Fitting a helical minibinder to a ribonuclease P protein

How does a small protein hold on to a surface where charged and greasy groups lie side by side? Our target, the protein component of ribonuclease P from an Acidobacteriaceae bacterium, presents arginines and a lysine interspersed with aromatic rings and small polar side chains. A binder must accommodate them all, and any polar group it covers has to give up water. Every structure and binding effect here is a computed prediction, with no measurement behind it.

The target sequence is MVPLPPPHAKSRRVLRPPEFRQIYQTGIRMTSRYFTAFCLRESGSDPSRFGYTVPKAVGKAVERNRIRRRMKEAVRSRASSIPNDWAVVFNPRRSALDAPFEELCREVGRIFARCNAS

The starting binder is DEIEEIKEMIRELEEMRKAYIEIMEEAGDELDEEEEDILEAFHFAIINLMDELDLELEELEEQ

The predicted pose of the binder on its target:
């Protein structure tokens, strides 16, 4: 029997569609140059969880996969700066495709800091 | 005034955005791939328009 991975964000990193919808409905909308983030405090959701929506309107499949990868890396680089019990869904724009990576990370950190202050 | 008109537009767009989310939630697993793509595209377009209006509002409030 293969051991289950830790229950940390990786095994639960992908929010299910019903979970996305609640975050979109009741979460705080925060705007960045490269993306929009919807942030919702969820009691008992330790550690924080992240979702990414990159609709087909953003670009070709290769471009969407690259945007998704870049967003995941930026979030991972700043994950320690958000408190536990948050669910965040990111909606990146096409501009995230070629954004300087350090700027993308800085914008993610700014969002996470606002979650702390909310 | 112009600032209040933009704020009202944002509020109306927010209500429309939430209505699309509610449609997707009520449909649950009954949506096929094409229907999901269309609803996601509309939701995404509304988000982008709200973001553009937020930026316009910020510029006006800095005057």
């Amino acid at each position: 029997m293969v051991p289950l991975p830790p229950p940390h964000a990786k095994s639960r990193r992908v929010l299910r569609p019903p979970e996305f919808r609640q975050i979109y409905q009741t979460g705080i909308r925060m705007t960045s140059r490269y993306f929009t983030a919807f942030c919702l405090r969820e009691s008992g959701s330790d550690p924080s969880r992240f979702g990414y929506t990159v609709p087909k309107a953003v670009g070709k499949a290769v471009e969407r996969n690259r945007i998704r990868r870049r967003m995941k890396e930026a979030v991972r680089s700043r994950a320690s700066s958000i408190p536990n019990d948050w669910a965040v869904v990111f909606n990146p724009r096409r501009s995230a495709l070629d954004a300087p990576f350090e700027e993308l990370c800085r914008e993610v950190g700014r969002i996470f800091a606002r979650c702390n202050a909310s | 005034d112009e600032i209040e008109e933009i704020k009202e537009m944002i509020r109306e767009l927010e209500e429309m955005r939430k209505a699309y989310i509610e449609i997707m939630e009520e449909a649950g697993d009954e949506l096929d791939e094409e229907e999901e793509d269309i609803l996601e595209a509309f939701h995404f377009a509304i988000i982008n328009l709200m973001d553009e209006l937020d930026l316009e509002l910020e510029e006006l409030e800095e005057q």

The binder has two helices. The first lies against the target's Arg21, Tyr24 and Gln25. The second runs from the target's Lys56 and Pro55, across the strand residues Phe38 and Thr36, to Arg29 and Thr31. All substitutions are in the binder, and each mutant is compared with the parent sequence, meaning the best design so far.

Grafting threonine in place of Glu22 and glutamine in place of Glu40 onto the starting binder improves its predicted grip. Glu22 only grazes the target's Gln25, whereas threonine hydrogen-bonds to it. Gln40, on the second helix, remains peripheral, brushing the target's Pro55 and now Thr53. The new hydrogen bond may explain the gain, though the substitutions are not tested apart. Both are carried forward.

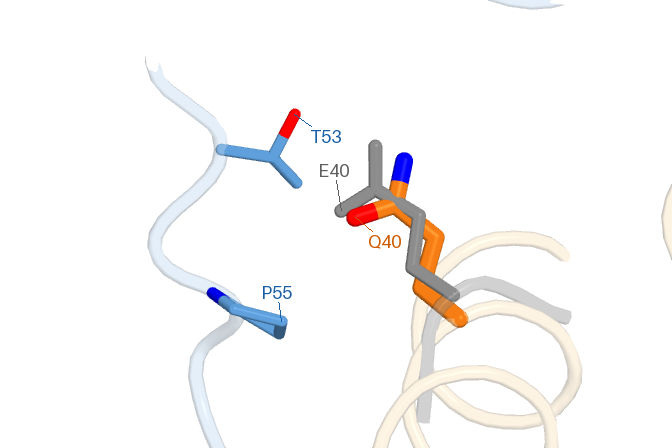
Glutamine in place of Glu40 near the target's Thr53 and Pro55, with the old side chain gray, the new one orange and target residues blue. Only one of the repeated predictions is pictured each time, with dashes for its possible hydrogen bonds; some don't hold up in repeat predictions, and the text doesn't count them.

Next come glycine in place of Glu15 and glutamine in place of His43. The predicted verdict is an impaired binder. His43 rests against the target's Tyr24, which glutamine hardly reaches. Position 15 has no lasting contact either way, but glycine tends to destabilize helices, and the first helix does lose its contacts with the target's Arg21. We keep the parent.

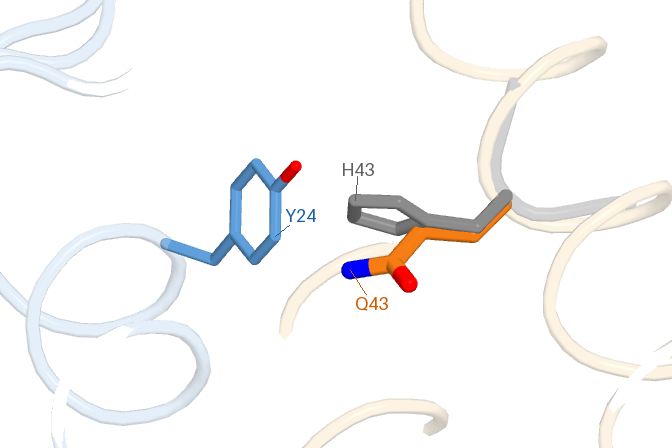
Glutamine in place of His43, beside the target's Tyr24.

The mutant with leucine in place of Ile21 and alanine in place of Asp51 should bind far more avidly than the parent. Leucine keeps the packing on the target's Tyr24 and Gln25 but lets go of Arg21. Asp51 makes salt bridges to the target's Arg29 and Arg93 and hydrogen bonds to Thr31 and Thr36, and alanine surrenders them all. Meanwhile the binder's Glu14 pairs with Arg29, and its Asp54 and Leu55 settle onto Thr31. Perhaps the aspartate costs more to dehydrate than its bonds repay, although leucine may share the credit. This mutant becomes the parent.

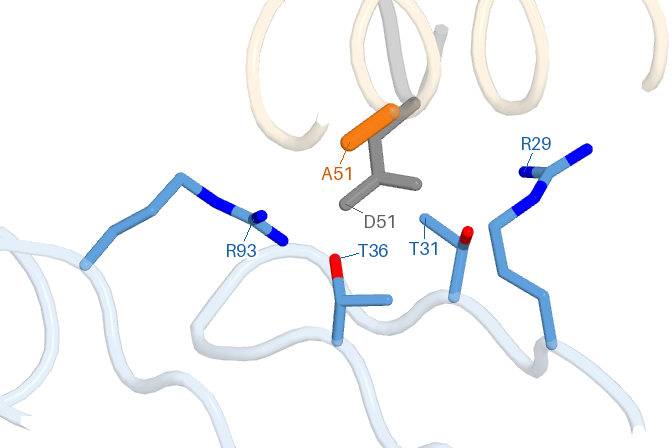
Alanine in place of Asp51, with the target's Arg29, Thr31, Thr36 and Arg93.

Consider tyrosine in place of Arg17 with glutamine in place of Lys18. Predicted affinity is essentially unchanged. Tyrosine packs on the target's Phe38 as arginine does, but lacks its hydrogen bond to the backbone of Tyr24. Gln18 retains a hydrogen bond to the target's Gln25 backbone while losing the packing there. The binder's Ile47 gains contact with the target's Asn91, so gains and losses may cancel. The parent stays.

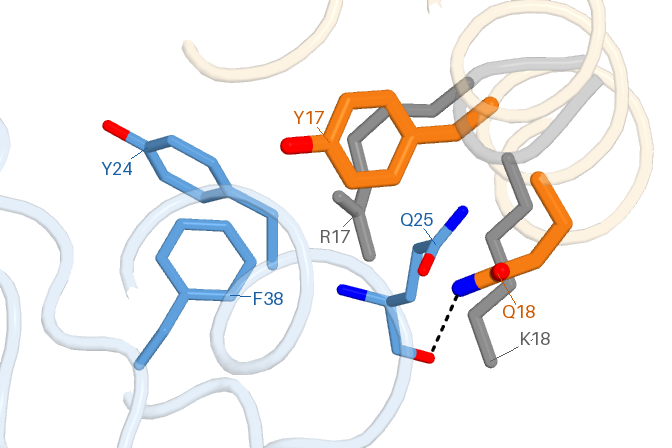
Tyrosine in place of Arg17 and glutamine in place of Lys18, near the target's Tyr24, Gln25 and Phe38.

Versus the parent, the mutant with tyrosine in place of Glu14 and arginine in place of Leu21 is predicted to be much the weaker binder. Tyrosine forfeits the salt bridge to the target's Arg29 and finds no replacement. Arginine hydrogen-bonds to the target's Gln25 but abandons Tyr24, and it brings positive charge to an already basic surface. Either loss could matter, and we keep neither substitution.

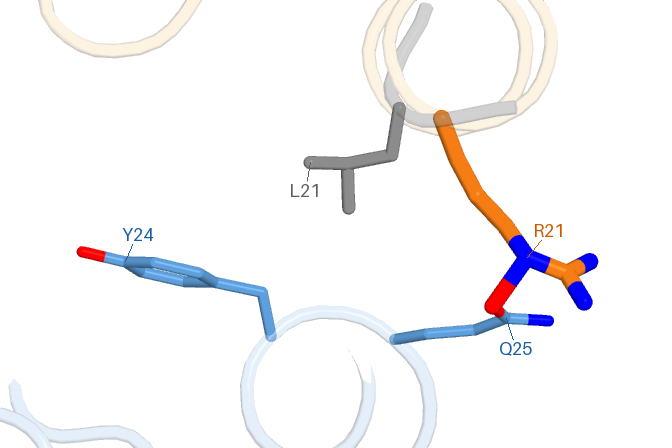
Arginine in place of Leu21, with the target's Tyr24 and Gln25.

Introducing glutamine in place of Met24 and aspartate in place of Glu33 leaves the modelled grip about the same. Neither side chain at binder position 24 engages the target steadily. The shorter acid at 33 loses the salt bridge to the target's Lys56, apparently at little cost. The parent is retained.

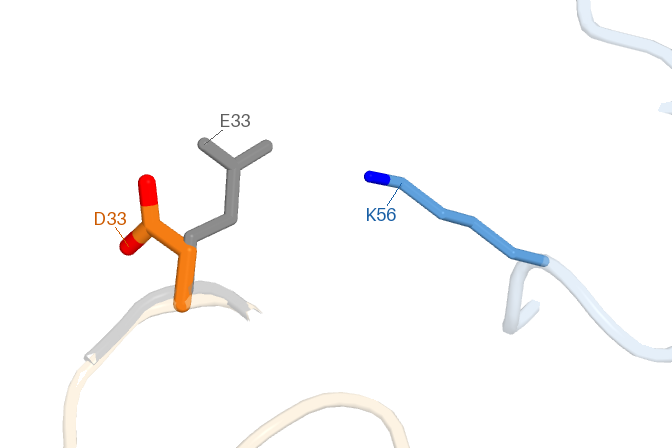
Aspartate in place of Glu33, near the target's Lys56.

Now take phenylalanine in place of Arg17 and glutamine in place of Met50. The predicted verdict is a severely impaired binder. In the parent, Arg17 engages the target's Tyr24 and Phe38, and Met50 lies against its Arg29. Phenylalanine cannot hydrogen-bond through its side chain, and glutamine is more polar than methionine. But the mutant has no reliable modelled placement, so contacts cannot tell us which matters. We discard both.

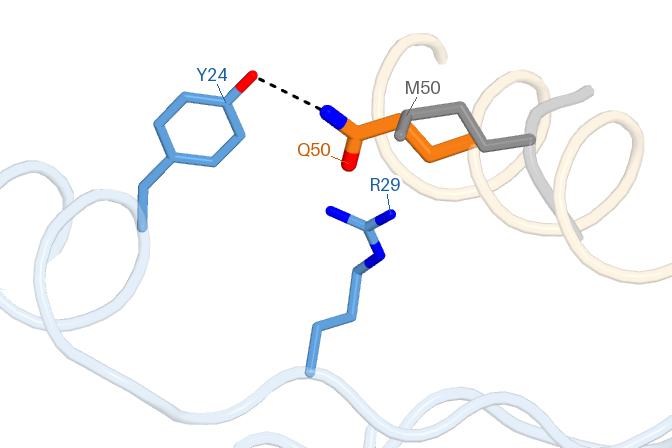
Glutamine in place of Met50, with the target's Tyr24 and Arg29.

The mutant with leucine in place of both Met24 and Met50 should bind much as the parent does. Binder position 24 again makes no steady contact, and Leu50 takes over the packing on the target's Arg29. An arginine has a hydrocarbon stem, and either nonpolar side chain seems able to cover it. The parent stands.

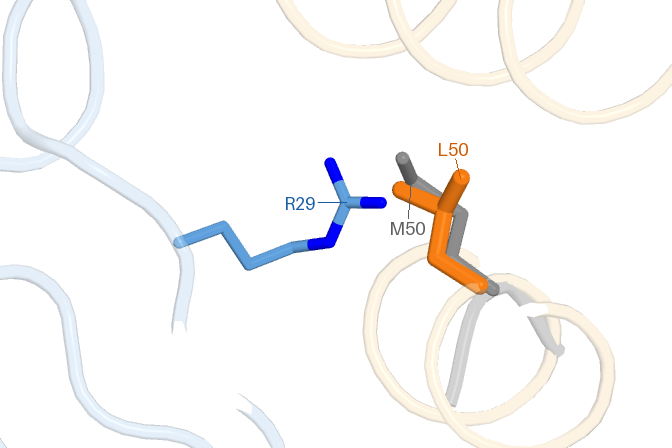
Leucine in place of Met50, against the target's Arg29.

Consider phenylalanine in place of Ile47 with glutamate in place of Asp54. Predicted affinity is sharply lowered. The ring keeps isoleucine's contacts with the target's Thr36 and Phe38 and adds Asn91. Glutamate preserves the salt bridge to the target's Arg29 and the hydrogen bond to Thr31, but loses the packing on Thr31. The binder's Arg17 also ends up near Arg29, like charge against like, so the extra bulk may be shifting the helices. Neither substitution is kept.

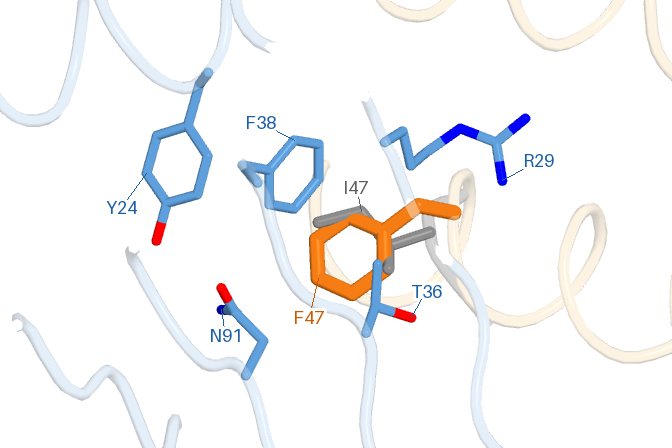
Phenylalanine in place of Ile47, among the target's Tyr24, Arg29, Thr36, Phe38 and Asn91.

Versus the parent, the mutant with glutamine in place of Phe44 is probably an equally good binder. The ring covers the target's Pro55, Val58 and Pro92. Glutamine keeps only Pro55 of these, but hydrogen-bonds to Asn91, which may compensate in this setting. We stay with phenylalanine.

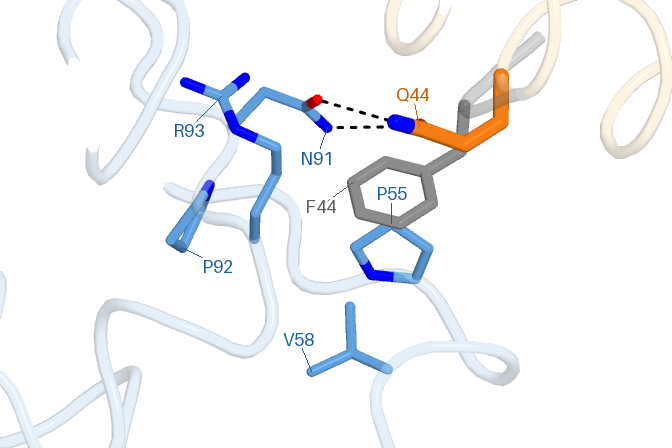
Glutamine in place of Phe44, with the target's Pro55, Val58, Asn91, Pro92 and Arg93.

Putting glutamine in place of His43, this time alone, leaves the predicted grip about unchanged. The contact with the target's Tyr24 disappears, so it seems dispensable. That casts suspicion on Gly15 in the earlier pairing, although the parent has changed since then. His43 stays.

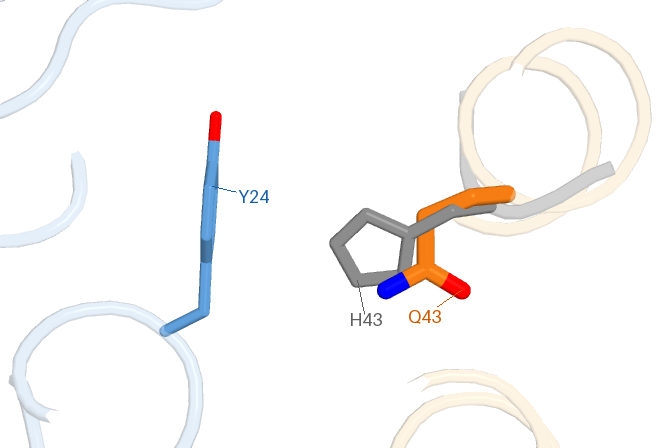
Glutamine in place of His43, near the target's Tyr24.

Next are proline in place of Glu14 and asparagine in place of Ile47. The predicted verdict is a greatly impaired binder. Proline removes an acid that pairs with the target's Arg29 and is liable to disrupt the first helix. Asparagine puts an amide where isoleucine packs on the target's Thr36 and Phe38. Both are plausible causes, but no trustworthy complex emerges to examine. The parent remains.

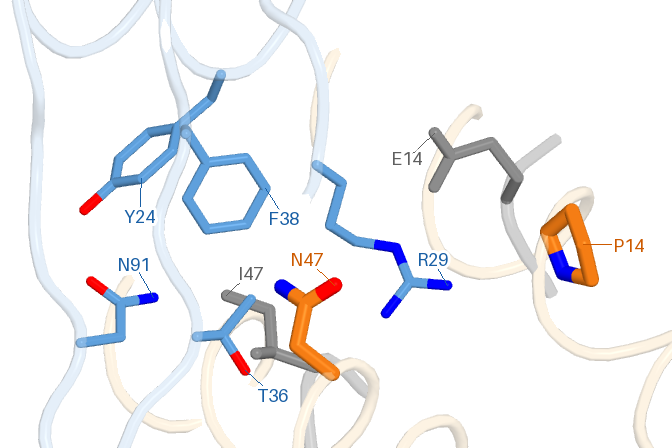
Asparagine in place of Ile47 and proline in place of Glu14, with the target's Tyr24, Arg29, Thr36, Phe38 and Asn91.

The mutant with only aspartate in place of Glu33 should bind about as well as the parent. Again the salt bridge to the target's Lys56 goes. The binder's Asp37 also pairs with that lysine, which may be why the loss is tolerated. We keep glutamate.

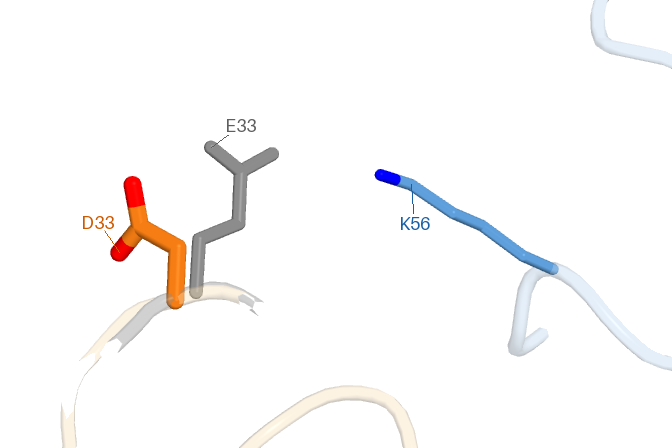
Aspartate in place of Glu33, beside the target's Lys56.

Consider tyrosine in place of Met24 with phenylalanine in place of Ile47. Predicted affinity is lowered. The new tyrosine reaches the target's Arg21, while the binder's Glu25 loses it. Phe47 again touches the target's Thr36, Phe38 and Asn91, and again the binder's Arg17 approaches the target's Arg29. The recurrence suggests that the ring fits poorly, though it is never tested alone. Both are dropped.

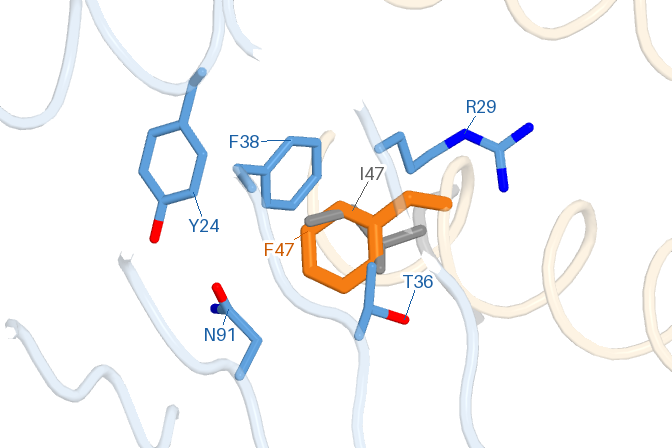
Phenylalanine in place of Ile47, with the target's Tyr24, Arg29, Thr36, Phe38 and Asn91.

Versus the parent, the mutant with isoleucine in place of Phe44 and threonine in place of Ile47 is probably the weaker binder. Ile44 holds the target's Pro55 but loses Val58 and Pro92, with no hydrogen bond in exchange. Thr47 still meets the target's Thr36 and Phe38, but offers less nonpolar surface. The binder's Arg17 again nears the target's Arg29, and a new salt bridge from binder Glu36 to target Arg21 appears insufficient to offset all this. The parent stays.

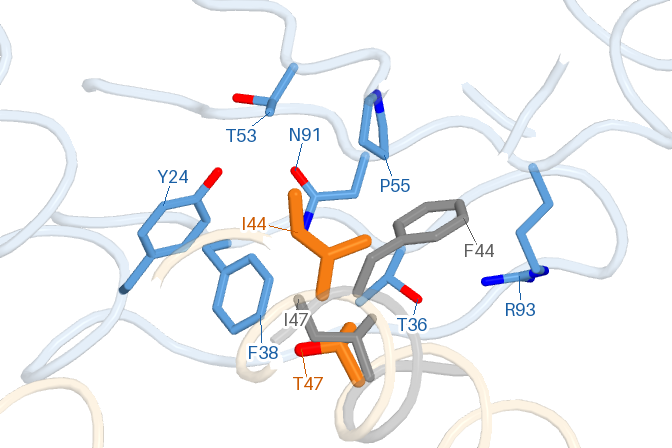
Isoleucine in place of Phe44 and threonine in place of Ile47, with the target's Tyr24, Thr36, Phe38, Pro55 and Asn91.

Grafting histidine in place of Arg17 onto the parent improves its predicted grip. Histidine gives up the hydrogen bond to the target's Tyr24 backbone and packs on both Tyr24 and Phe38. The binder's Phe44 gains the target's Ala57, and Ile47 gains Asn91, although Lys18 and Glu25 lose contacts. A compact, mostly uncharged ring may suit this spot beside the target's Arg29. Aromaticity alone seems insufficient, since the tyrosine and phenylalanine mutants, each with a second substitution, show no predicted gain. Histidine is carried forward.

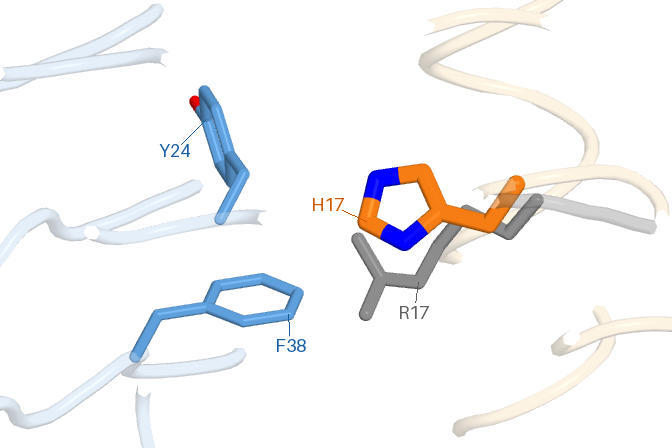
Histidine in place of Arg17, against the target's Tyr24 and Phe38.

On this new parent we revisit glutamine in place of Phe44. The predicted verdict is an impaired binder. Glutamine touches the target's Pro55, Ala57 and Val58, just as the ring does, and adds a hydrogen bond to Asn91, so the contacts do not explain the loss. A substitution tolerated in one background can be costly in another. Phenylalanine stays.

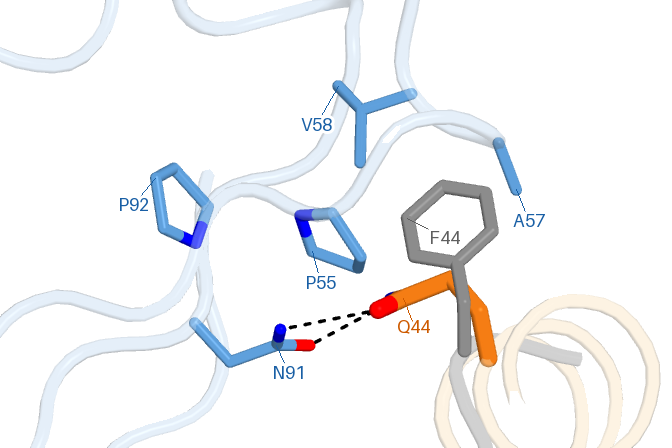
Glutamine in place of Phe44, with the target's Pro55, Ala57, Val58, Asn91 and Pro92.

The mutant with aspartate in place of Glu52 should bind about as avidly as the parent. Glu52 has no steady partner, whereas aspartate forms a salt bridge to the target's Arg93, and the binder's Asn48 switches from packing on that arginine to hydrogen-bonding with it. Competition from water may leave these bonds little net value. We keep the parent.

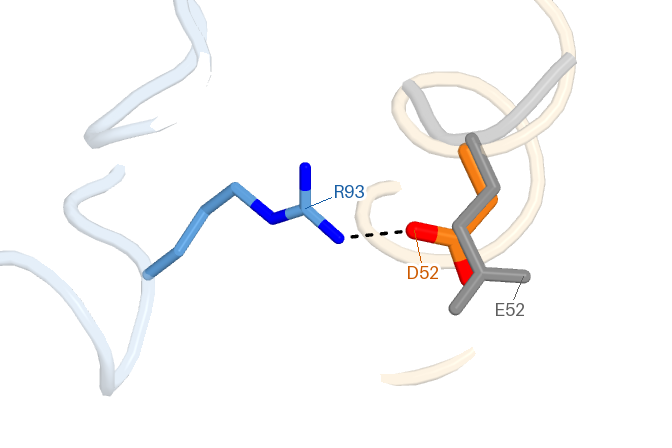
Aspartate in place of Glu52, beside the target's Arg93.

The best design overall thus carries His17, Leu21, Thr22, Gln40 and Ala51. It has a confidently modelled interface and is predicted to bind far better than the starting binder.

Its sequence is DEIEEIKEMIRELEEMHKAYLTIMEEAGDELDEEEEDILQAFHFAIINLMAELDLELEELEEQ

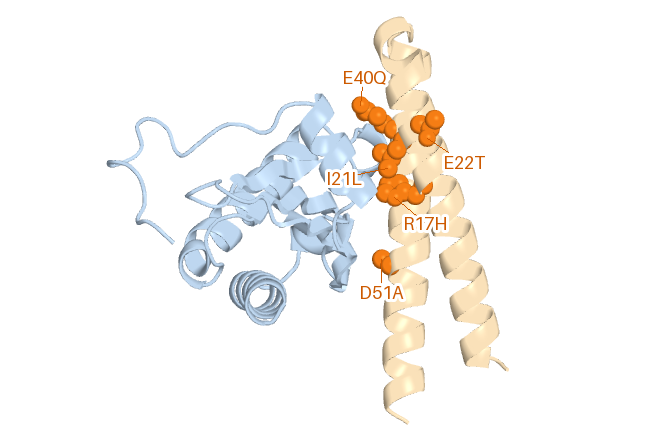
The final complex, with the target pale blue, the binder pale orange and the side chains that differ from the start shown as orange spheres.

What, then, does this target want? The predictions favor close packing on its Tyr24, Phe38 and Thr36, supplied by histidine at binder position 17, leucine at 21 and isoleucine at 47. They favor phenylalanine at 44 over the target's Pro55, Ala57 and Val58, and accept methionine or leucine at 50 against Arg29. Alanine at 51, introduced together with Leu21, belongs to the largest predicted gain. The favored design also keeps acids at 14 and 54 for the target's Arg29, while losing the salt bridge from 33 to Lys56, or adding one from 52 to Arg93, changes little.

The predictions argue against glycine or proline within the first helix, arginine at 21, and bulkier or more polar side chains at 47, though each of these warnings rests on paired substitutions. Above all, they favor a snug fit over simply giving every positive charge on the target an acidic partner.